Student: The target is a bacterial type-4 uracil-DNA glycosylase: MSLAPVAPVQRVAPQQDASPDRKASPAPAEPAASPSSSPRAPVAQGSESKAERLEALRKIVTPCRLCEHLAASRTQTVFGVGNPDCDIMFVGEAPGADEDKQGEPFVGAAGQLLTKMIAAMGITRADVYIANVLKCRPDMPAGASGNRKPQPAEMRTCLPYLQEQIAIIQPKVLVALGLTAIEGLRGVQPGTITLSKMRGQFTEFEGIPLMPTFHPAYLLRNQAITEKRKAWEDLMKVMKVAGLPISERQRNYFLAK

The starting minibinder is: MSFKEAYKEILKDYQQQKAKYKSAVELGLKEVKKLEKTPEVKESIKTLKNQIKEINKLGEKQALDGSFVDEIQDALIEIKEKILKNQ

In silico complex, binder last:
């Protein structure tokens, strides 16, 4: 398991056809020549914003065909969406059918619930970053429905892109949504860990606090107030690490009256 | 192998997967019902019954979602541990 060097040296290199900006650019003089800020001094040489670095990575990920069977079946890759300067980053397992069609993570029914969970924290999807371990929808044969679990080999192949996203964003906290996301992040085989044992307790990923919690799809299948309360308690711990205020009303969400 | 034959094999695999998980959950339910009815055991029974119900709702061409597979595996591992602890 290689953390830093895997970020991409090799996978980025094969994508050199989608290479760095070909504009003749002495470093920051060109950004200063663009309409960045007329009344201010030119932007300092040699530094790229998180948004610029993510966009460069997106250009590499968009045409990726490392998992040929997935590339052949998908509509498009699903890179991730949100605030590159966020404090909180959510990580799921893989795009489903709706995400594959729309090109954004968590836009189906589970994604709509995630949006409500984020709103319950007092923030919006625009305040966070959302991504998956896998950038491609796992393949399904024609006429079949459902969203199969990613295979470990698929996750290992795709993980370096997520590692690079995390390295660029450097959020204060990561939230792993469901067991498969945790398996992908940690590189472990199915059956070696359980969500019931890991959920609600911080671990870490590359020095960043990581909170495992339920995948929103679980909460759609099991709407018991006690399960919603478990998920909410996990998110309140995330809020504390991220420095978000927790009101008395929020502390009491999903408690039995 | 023709496209029609390849398609039939894929559908057979989905039916076998659903049957495999349903059988495992039914077996787990049978075993957990033998245990003393603590709150934890009662919750496990409810979970497994709901999982059987959700599997039975799946259409012929509908595969198990990955998150549901994870939920089932998690529940079965916990029950195995409860059974071993009881012995």
């Amino acid at each position: 398991m290689s953390l830093a060097p895997v970020a991409p040296v090799q996978r980025v290199a094969p994508q050199q056809d989608a290479s760095p900006d070909r504009k003749a650019s002495p470093a920051p003089a060109e950004p200063a020549a663009s309409p960045s800020s007329s009344p201010r001094a030119p932007v300092a040489q040699g530094s790229e914003s998180k948004a610029e670095r993510l966009e460069a990575l997106r250009k590499i990920v968009t045409p990726c065909r490392l998992c040929e069977h997935l590339a052949a079946s998908r509509t498009q890759t699903v890179f991730g969406v949100g605030n590159p300067d966020c404090d909180i980053m959510f990580v799921g397992e893989a795009p489903g059918a709706d995400e594959d069609k729309q090109g954004e993570p968590f836009v189906g029914a589970a994604g709509q619930l995630l949006t409500k969970m984020i709103a319950a924290m007092g923030i919006t999807r625009a305040d966070v970053y959302i991504a998956n371990v896998l950038k491609c929808r796992p393949d399904m044969p024609a006429g079949a429905s459902g969203n199969r679990k990613p295979q470990p080999a698929e996750m290992r192949t795709c993980l370096p892109y997520l590692q690079e996203q995390i390295a660029i964003i450097q959020p204060k906290v990561l939230v792993a949504l469901g067991l498969t996301a945790i398996e992908g992040l940690r590189g472990v085989q199915p059956g070696t860990i359980t969500l019931s044992k890991m959920r609600g307790q911080f671990t870490e990923f590359e020095g960043i606090p990581l909170m495992p919690t339920f995948h929103p799809a679980y909460l759609l299948r099991n709407q018991a107030i006690t399960e919603k309360r478990k998920a909410w308690e996990d998110l309140m711990k995330v809020m504390k690490v991220a420095g978000l205020p927790i009101s008395e009303r929020q502390r009491n969400y999903f408690l039995a009256k | 192998m023709s496209f029609k034959e390849a398609y039939k094999e894929i559908l057979k695999d989905y039916q076998q997967q659903k049957a495999k998980y349903k059988s495992a959950v039914e077996l787990g339910l049978k075993e957990v019902k033998k245990l003393e009815k603590t709150p934890e055991v009662k919750e496990s029974i409810k979970t497994l019954k709901n999982q059987i119900k959700e599997i039975n709702k799946l259409g012929e061409k509908q595969a198990l979602d990955g998150s549901f597979v994870d939920e089932i595996q998690d529940a079965l591992i916990e029950i195995k541990e409860k059974i071993l602890k009881n012995q």

Tutor: All structures and binding effects here are model predictions, untested by any assay.

Student: The first mutant changes the binder's Q to R at position 62, a loop residue that grazes target S145. What happens?

Tutor: It is expected to reduce affinity sharply. The model cannot place this mutant reliably, and the glutamine's faint contact doesn't explain why.

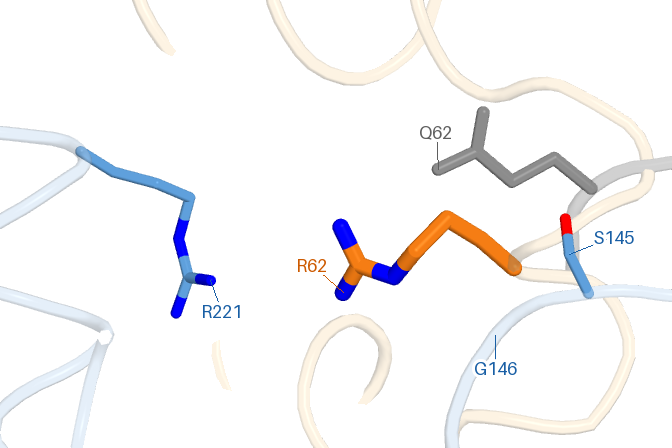
Q to R at position 62, overlaid on the earlier pose near S145, G146 and R221, with the old side chain gray, the new one orange and target residues blue. Each close-up shows one of several predicted models, with close polar atoms joined by dashes; a bond that most other predictions lack is treated as absent in the text.

Student: Back on the starting design, what about F to Q at position 68, in helix 4? The ring rests against target R221.

Tutor: It underperforms badly in silico, with no dependable binding mode. An aromatic face can lie along an arginine, and polar glutamine probably substitutes poorly for that surface.

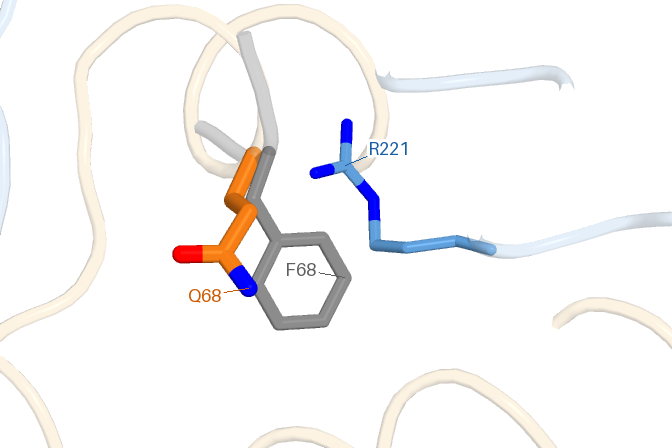
F to Q at position 68, overlaid on the earlier pose beside target R221.

Student: And E to F at position 71? This helix 4 glutamate touches target Y218 and forms a salt bridge with target R221.

Tutor: A large drop in affinity is expected, and the placement is uncertain. Phenylalanine cannot pair with the arginine's charge, which likely matters here.

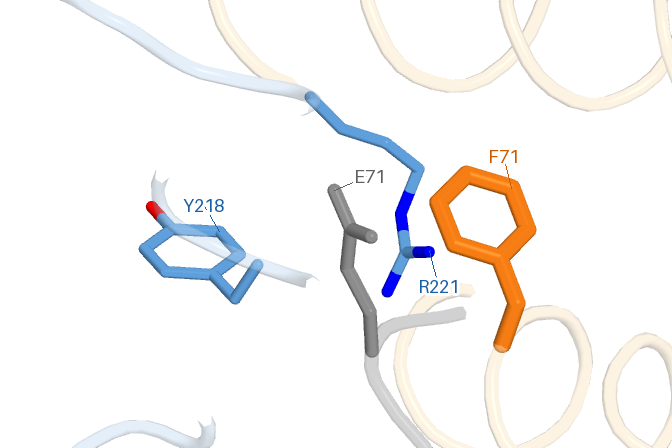
E to F at position 71, overlaid on the earlier pose near target Y218 and R221.

Student: Next come L to M at position 64 and I to E at position 77. The loop leucine brushes target N147 and R148, while the helix 4 isoleucine leans on target T194.

Tutor: The pair falls far behind in silico and has no trustworthy pose. Putting a charge in place of a hydrophobic contact may be costly, but the substitutions can't be judged separately.

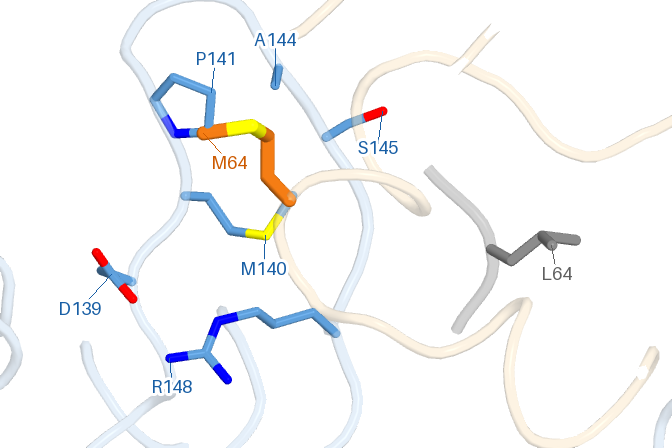
L to M at position 64, overlaid on the earlier pose near target M140, S145 and R148.

Student: How about Q to Y at position 17, a loop residue with no lasting hold on the target?

Tutor: This is expected to enhance affinity, making it the best design so far. The tyrosine meets target P141, and aromatic rings often sit well against proline. The binder also repositions: its Y14 reaches target Q151 and P190, and its D65 pairs with target R221, though hydrogen bonds to target N147 disappear. The benefit may come partly from that rearrangement.

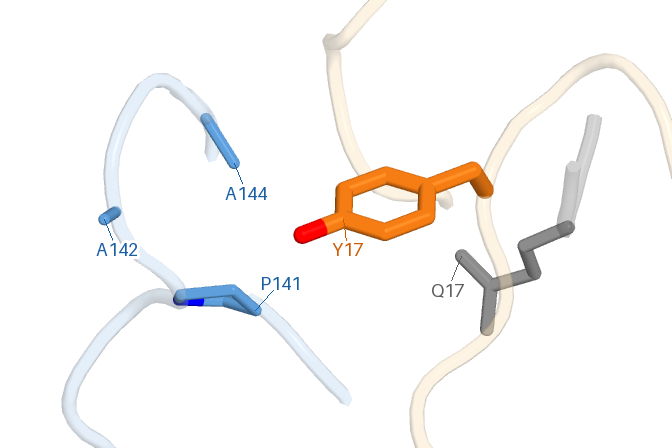
Q to Y at position 17, with target P141, A142 and A144.

Student: Now add Q to L at position 51 and A to M at position 63. The glutamine, in helix 3, has no regular target contact. The loop alanine touches target M140 and R148 and bonds backbone to backbone with S145.

Tutor: This mutant outperforms its parent in silico, and both substitutions carry forward. Binder M63 keeps those contacts and adds target P141 and A144, while binder D65 gains a backbone bond to target N147. L51 stays off the interface. Methionine filling a largely nonpolar patch is a plausible reason, though this pair doesn't isolate it.

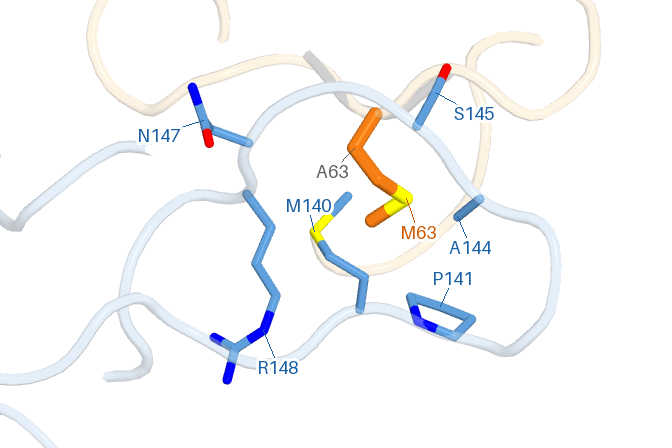
A to M at position 63, with target M140, P141, A144 and R148.

Student: What about K to N at position 61 with D to L at position 74? The loop lysine touches target G143 and bonds to the S145 backbone. The helix 4 aspartate sits against target T194 and L195, hydrogen bonding to the backbone of L195 and S196.

Tutor: Together they are expected to reduce affinity greatly. Binder N61 keeps its backbone bond but loses target G143, and binder L74 only skims target L195 and S196. Leucine's side chain cannot accept hydrogen bonds as a carboxylate does, a likely cost, although either substitution could contribute.

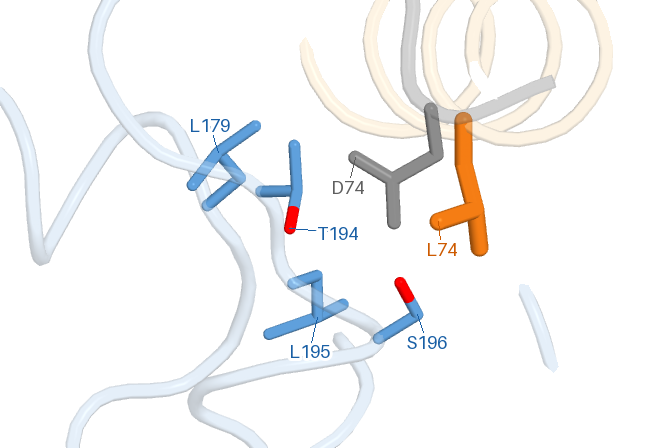
D to L at position 74, with target T194, L195 and S196.

Student: And V to A at position 32, in helix 2, with no persistent target contact?

Tutor: It outperforms in silico and becomes the best design so far. The alanine doesn't engage the target either, so contacts offer no explanation. An effect on the binder's own fold is possible.

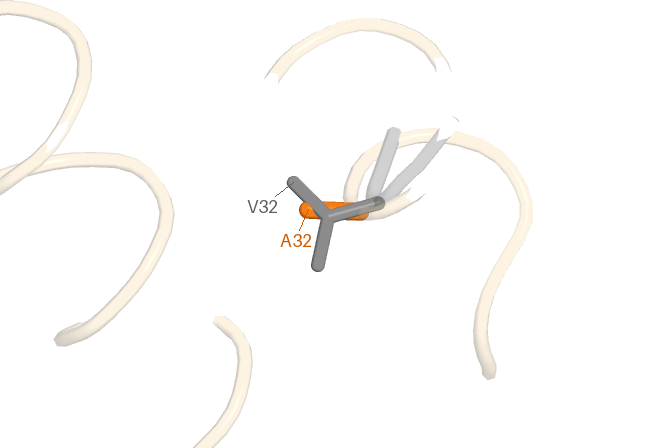
V to A at position 32, with no target residue close enough to draw.

Student: Next is D to L at position 65. This loop aspartate touches target N147, bonds to its backbone, and forms a salt bridge with target R221.

Tutor: Predicted affinity falls steeply. The backbone bond survives, but the salt bridge and the snug fit against N147 go. This spot probably suits a small polar or acidic side chain better than a greasy one.

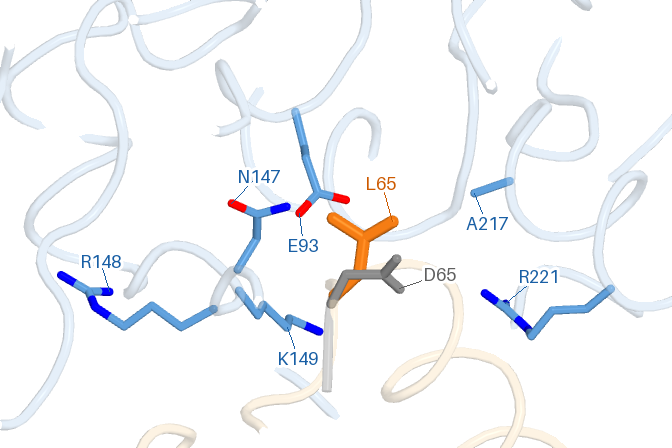
D to L at position 65, with target N147, K149 and R221.

Student: What if Q to R at position 62 returns, alongside I to Y at position 77? The glutamine still grazes target S145, and the isoleucine now touches target G191 and T194.

Tutor: The combination is expected to enhance affinity, and both are kept. Binder R62 lies along target S145 and G146, and binder Y77 rests on target T194. The backbone of binder L64 gains bonds to target N147 and K149, and that of binder Y14 to target Q151. These may outweigh the lost salt bridges from binder D65 and E81 to target R221 and K197. Since R62 alone does badly in the starting design, its effect seems to depend on the tyrosine or the intervening substitutions.

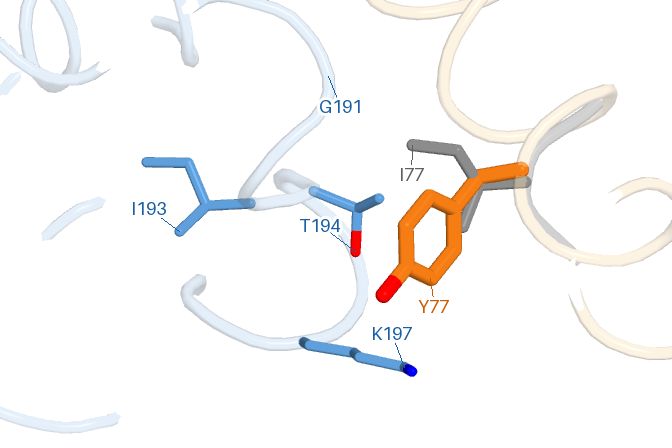
I to Y at position 77, with target G191, I193, T194 and K197.

Student: Then Y to N at position 7 and L to Q at position 64? The helix 1 tyrosine just reaches target G191, and the leucine makes those backbone bonds to target N147 and K149.

Tutor: This mutant underperforms by a wide margin in silico, and no convincing complex emerges. Glutamine could make the same backbone bonds, so perhaps losing hydrophobic side chains unsettles the binder's shape. Either substitution could be responsible.

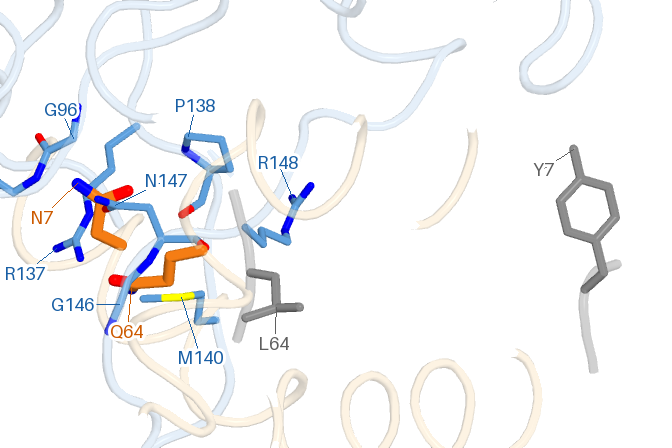
L to Q at position 64 and Y to N at position 7, overlaid on the earlier pose near target M140, G146, N147 and R148.

Student: What does M to G at position 63 do on its own? The methionine nestles among target M140, P141, A144 and R148, with a backbone bond to S145.

Tutor: It is expected to reduce affinity substantially. Only the backbone bond remains, and binder D13, Y14 and Q15 lose hydrogen bonds to target Q151 and D139. Glycine empties the patch and probably loosens the loop, suggesting that the side chain matters.

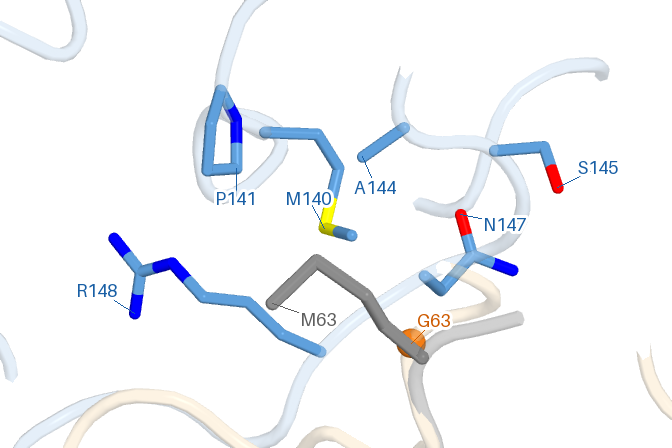
M to G at position 63, with target M140, P141, A144 and R148.

Student: How about F to I at position 68, where the ring still lies against target R221?

Tutor: It underperforms in silico, though not drastically. Isoleucine still touches R221, while binder K61 loses target G143. Taken with the glutamine mutant, this suggests that hydrophobic bulk helps but a flat ring fits the arginine better.

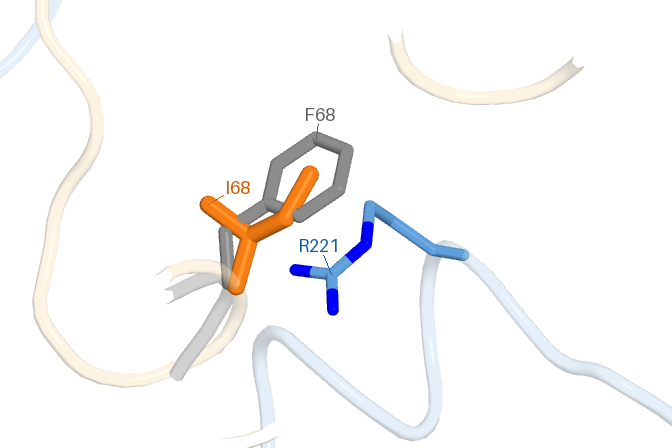
F to I at position 68, beside target R221.

Student: And Y to Q at position 14? This loop tyrosine contacts target K149, Q151 and P190, and its backbone bonds to Q151.

Tutor: Expected affinity drops a long way. The glutamine keeps K149 and P190 but lets go of Q151, and binder D13 and Q15 lose their hydrogen bonds to target Q151 and D139. The ring may hold this whole stretch in position.

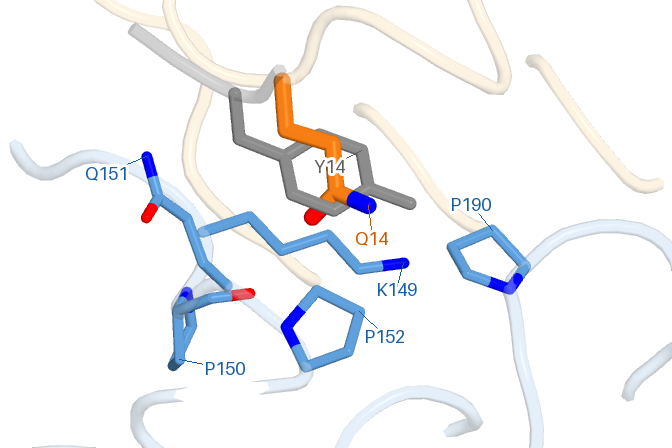
Y to Q at position 14, with target K149, Q151 and P190.

Student: Suppose we take Y to W at position 14 with M to L at position 63, replacing the tyrosine by target Q151 and the methionine by target M140.

Tutor: In silico, that underperforms heavily. Binder W14 touches target R148 and Q151 but misses K149 and P190, and binder L63 loses target R148. The hydrogen bonds from binder D13 and Q15 vanish again. Shape seems to matter beyond chemical class, though neither substitution can be singled out.

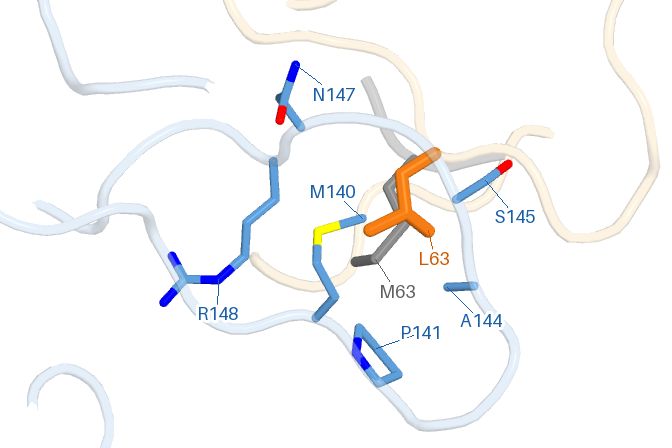
M to L at position 63, with target M140, P141, A144 and R148.

Student: What about Y to E at both positions 14 and 17? Y14 spans target K149, Q151 and P190, and Y17 now rests on target A144.

Tutor: The pair is expected to reduce affinity. Binder E14 retains only target Q151, and binder E17 has no stable partner, so lost ring contacts are a likely cause. The contacts don't explain why this costs less than glutamine at position 14 alone.

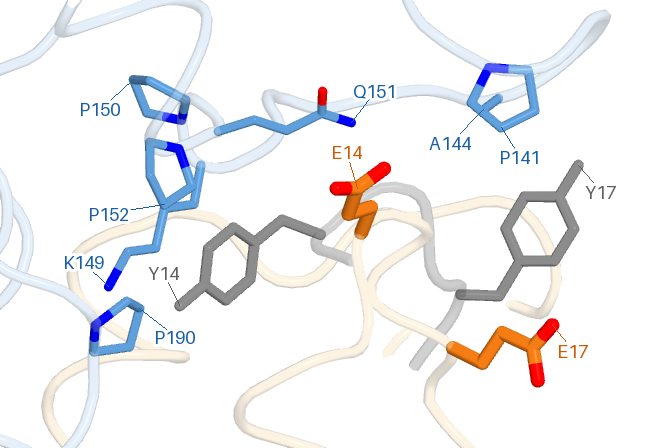
Y to E at positions 14 and 17, with target A144, K149, Q151 and P190.

Student: And M to W at position 63 with S to Q at position 67? The methionine fills its patch by target M140. The helix 4 serine touches target H215 and A217 and hydrogen bonds to R221.

Tutor: This mutant underperforms severely in silico. The binder moves, and its W63 keeps target P141 and A144 but loses M140, R148 and the S145 bond. Binder Q67 bonds to target E93 instead of R221. Either larger side chain may crowd its site.

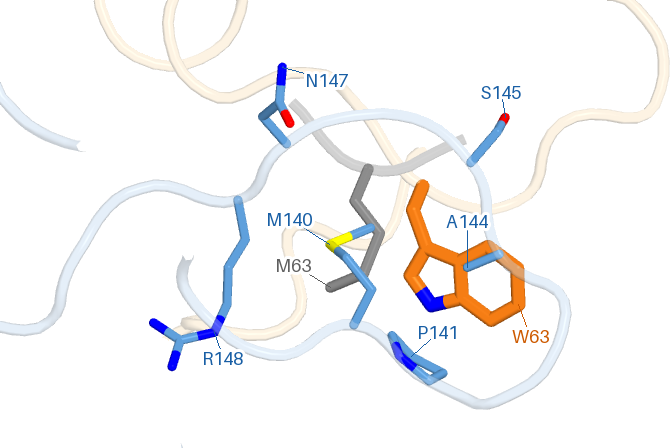
M to W at position 63, with target M140, P141, A144 and S145.

Student: Which design is best overall?

Tutor: The one carrying Y17, A32, L51, R62, M63 and Y77. It far outperforms the start in silico, with a confidently modelled interface: MSFKEAYKEILKDYQQYKAKYKSAVELGLKEAKKLEKTPEVKESIKTLKNLIKEINKLGEKRMLDGSFVDEIQDALYEIKEKILKNQ

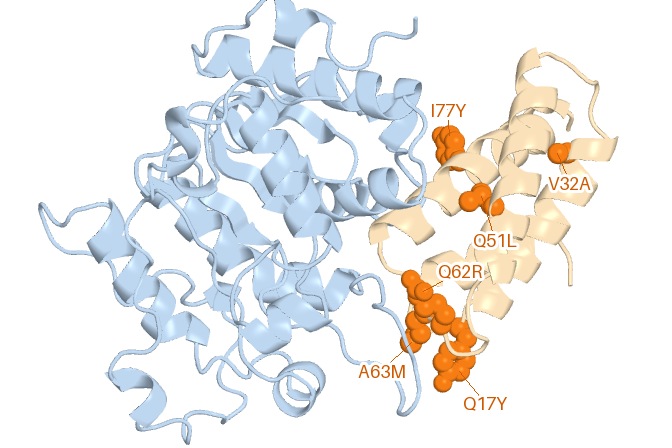
The final complex, with the target pale blue, the binder pale orange and side chains that differ from the start as orange spheres.

Student: So what does this target want from a binder?

Tutor: The predictions favor a binder loop at positions 61 to 65 that bonds backbone to backbone with target S145, N147 and K149. They prefer methionine at 63, against target M140 and P141, and aspartate over leucine at 65. Nearby, they favor tyrosines at binder positions 14 and 17, against target Q151 and P190 and the stretch from P141 to A144.

On binder helix 4, they favor aromatic F68 and acidic E71 around target R221. With less certainty, because the evidence comes from paired substitutions, they favor small polar S67, D74 bonding to target S196, and Y77 on target T194, accompanied by R62.

They disfavor replacing those acids with hydrophobic residues, giving up the rings at 14 or 68, and emptying position 63. Even similar or larger side chains are doubtful where the predicted fit is already close.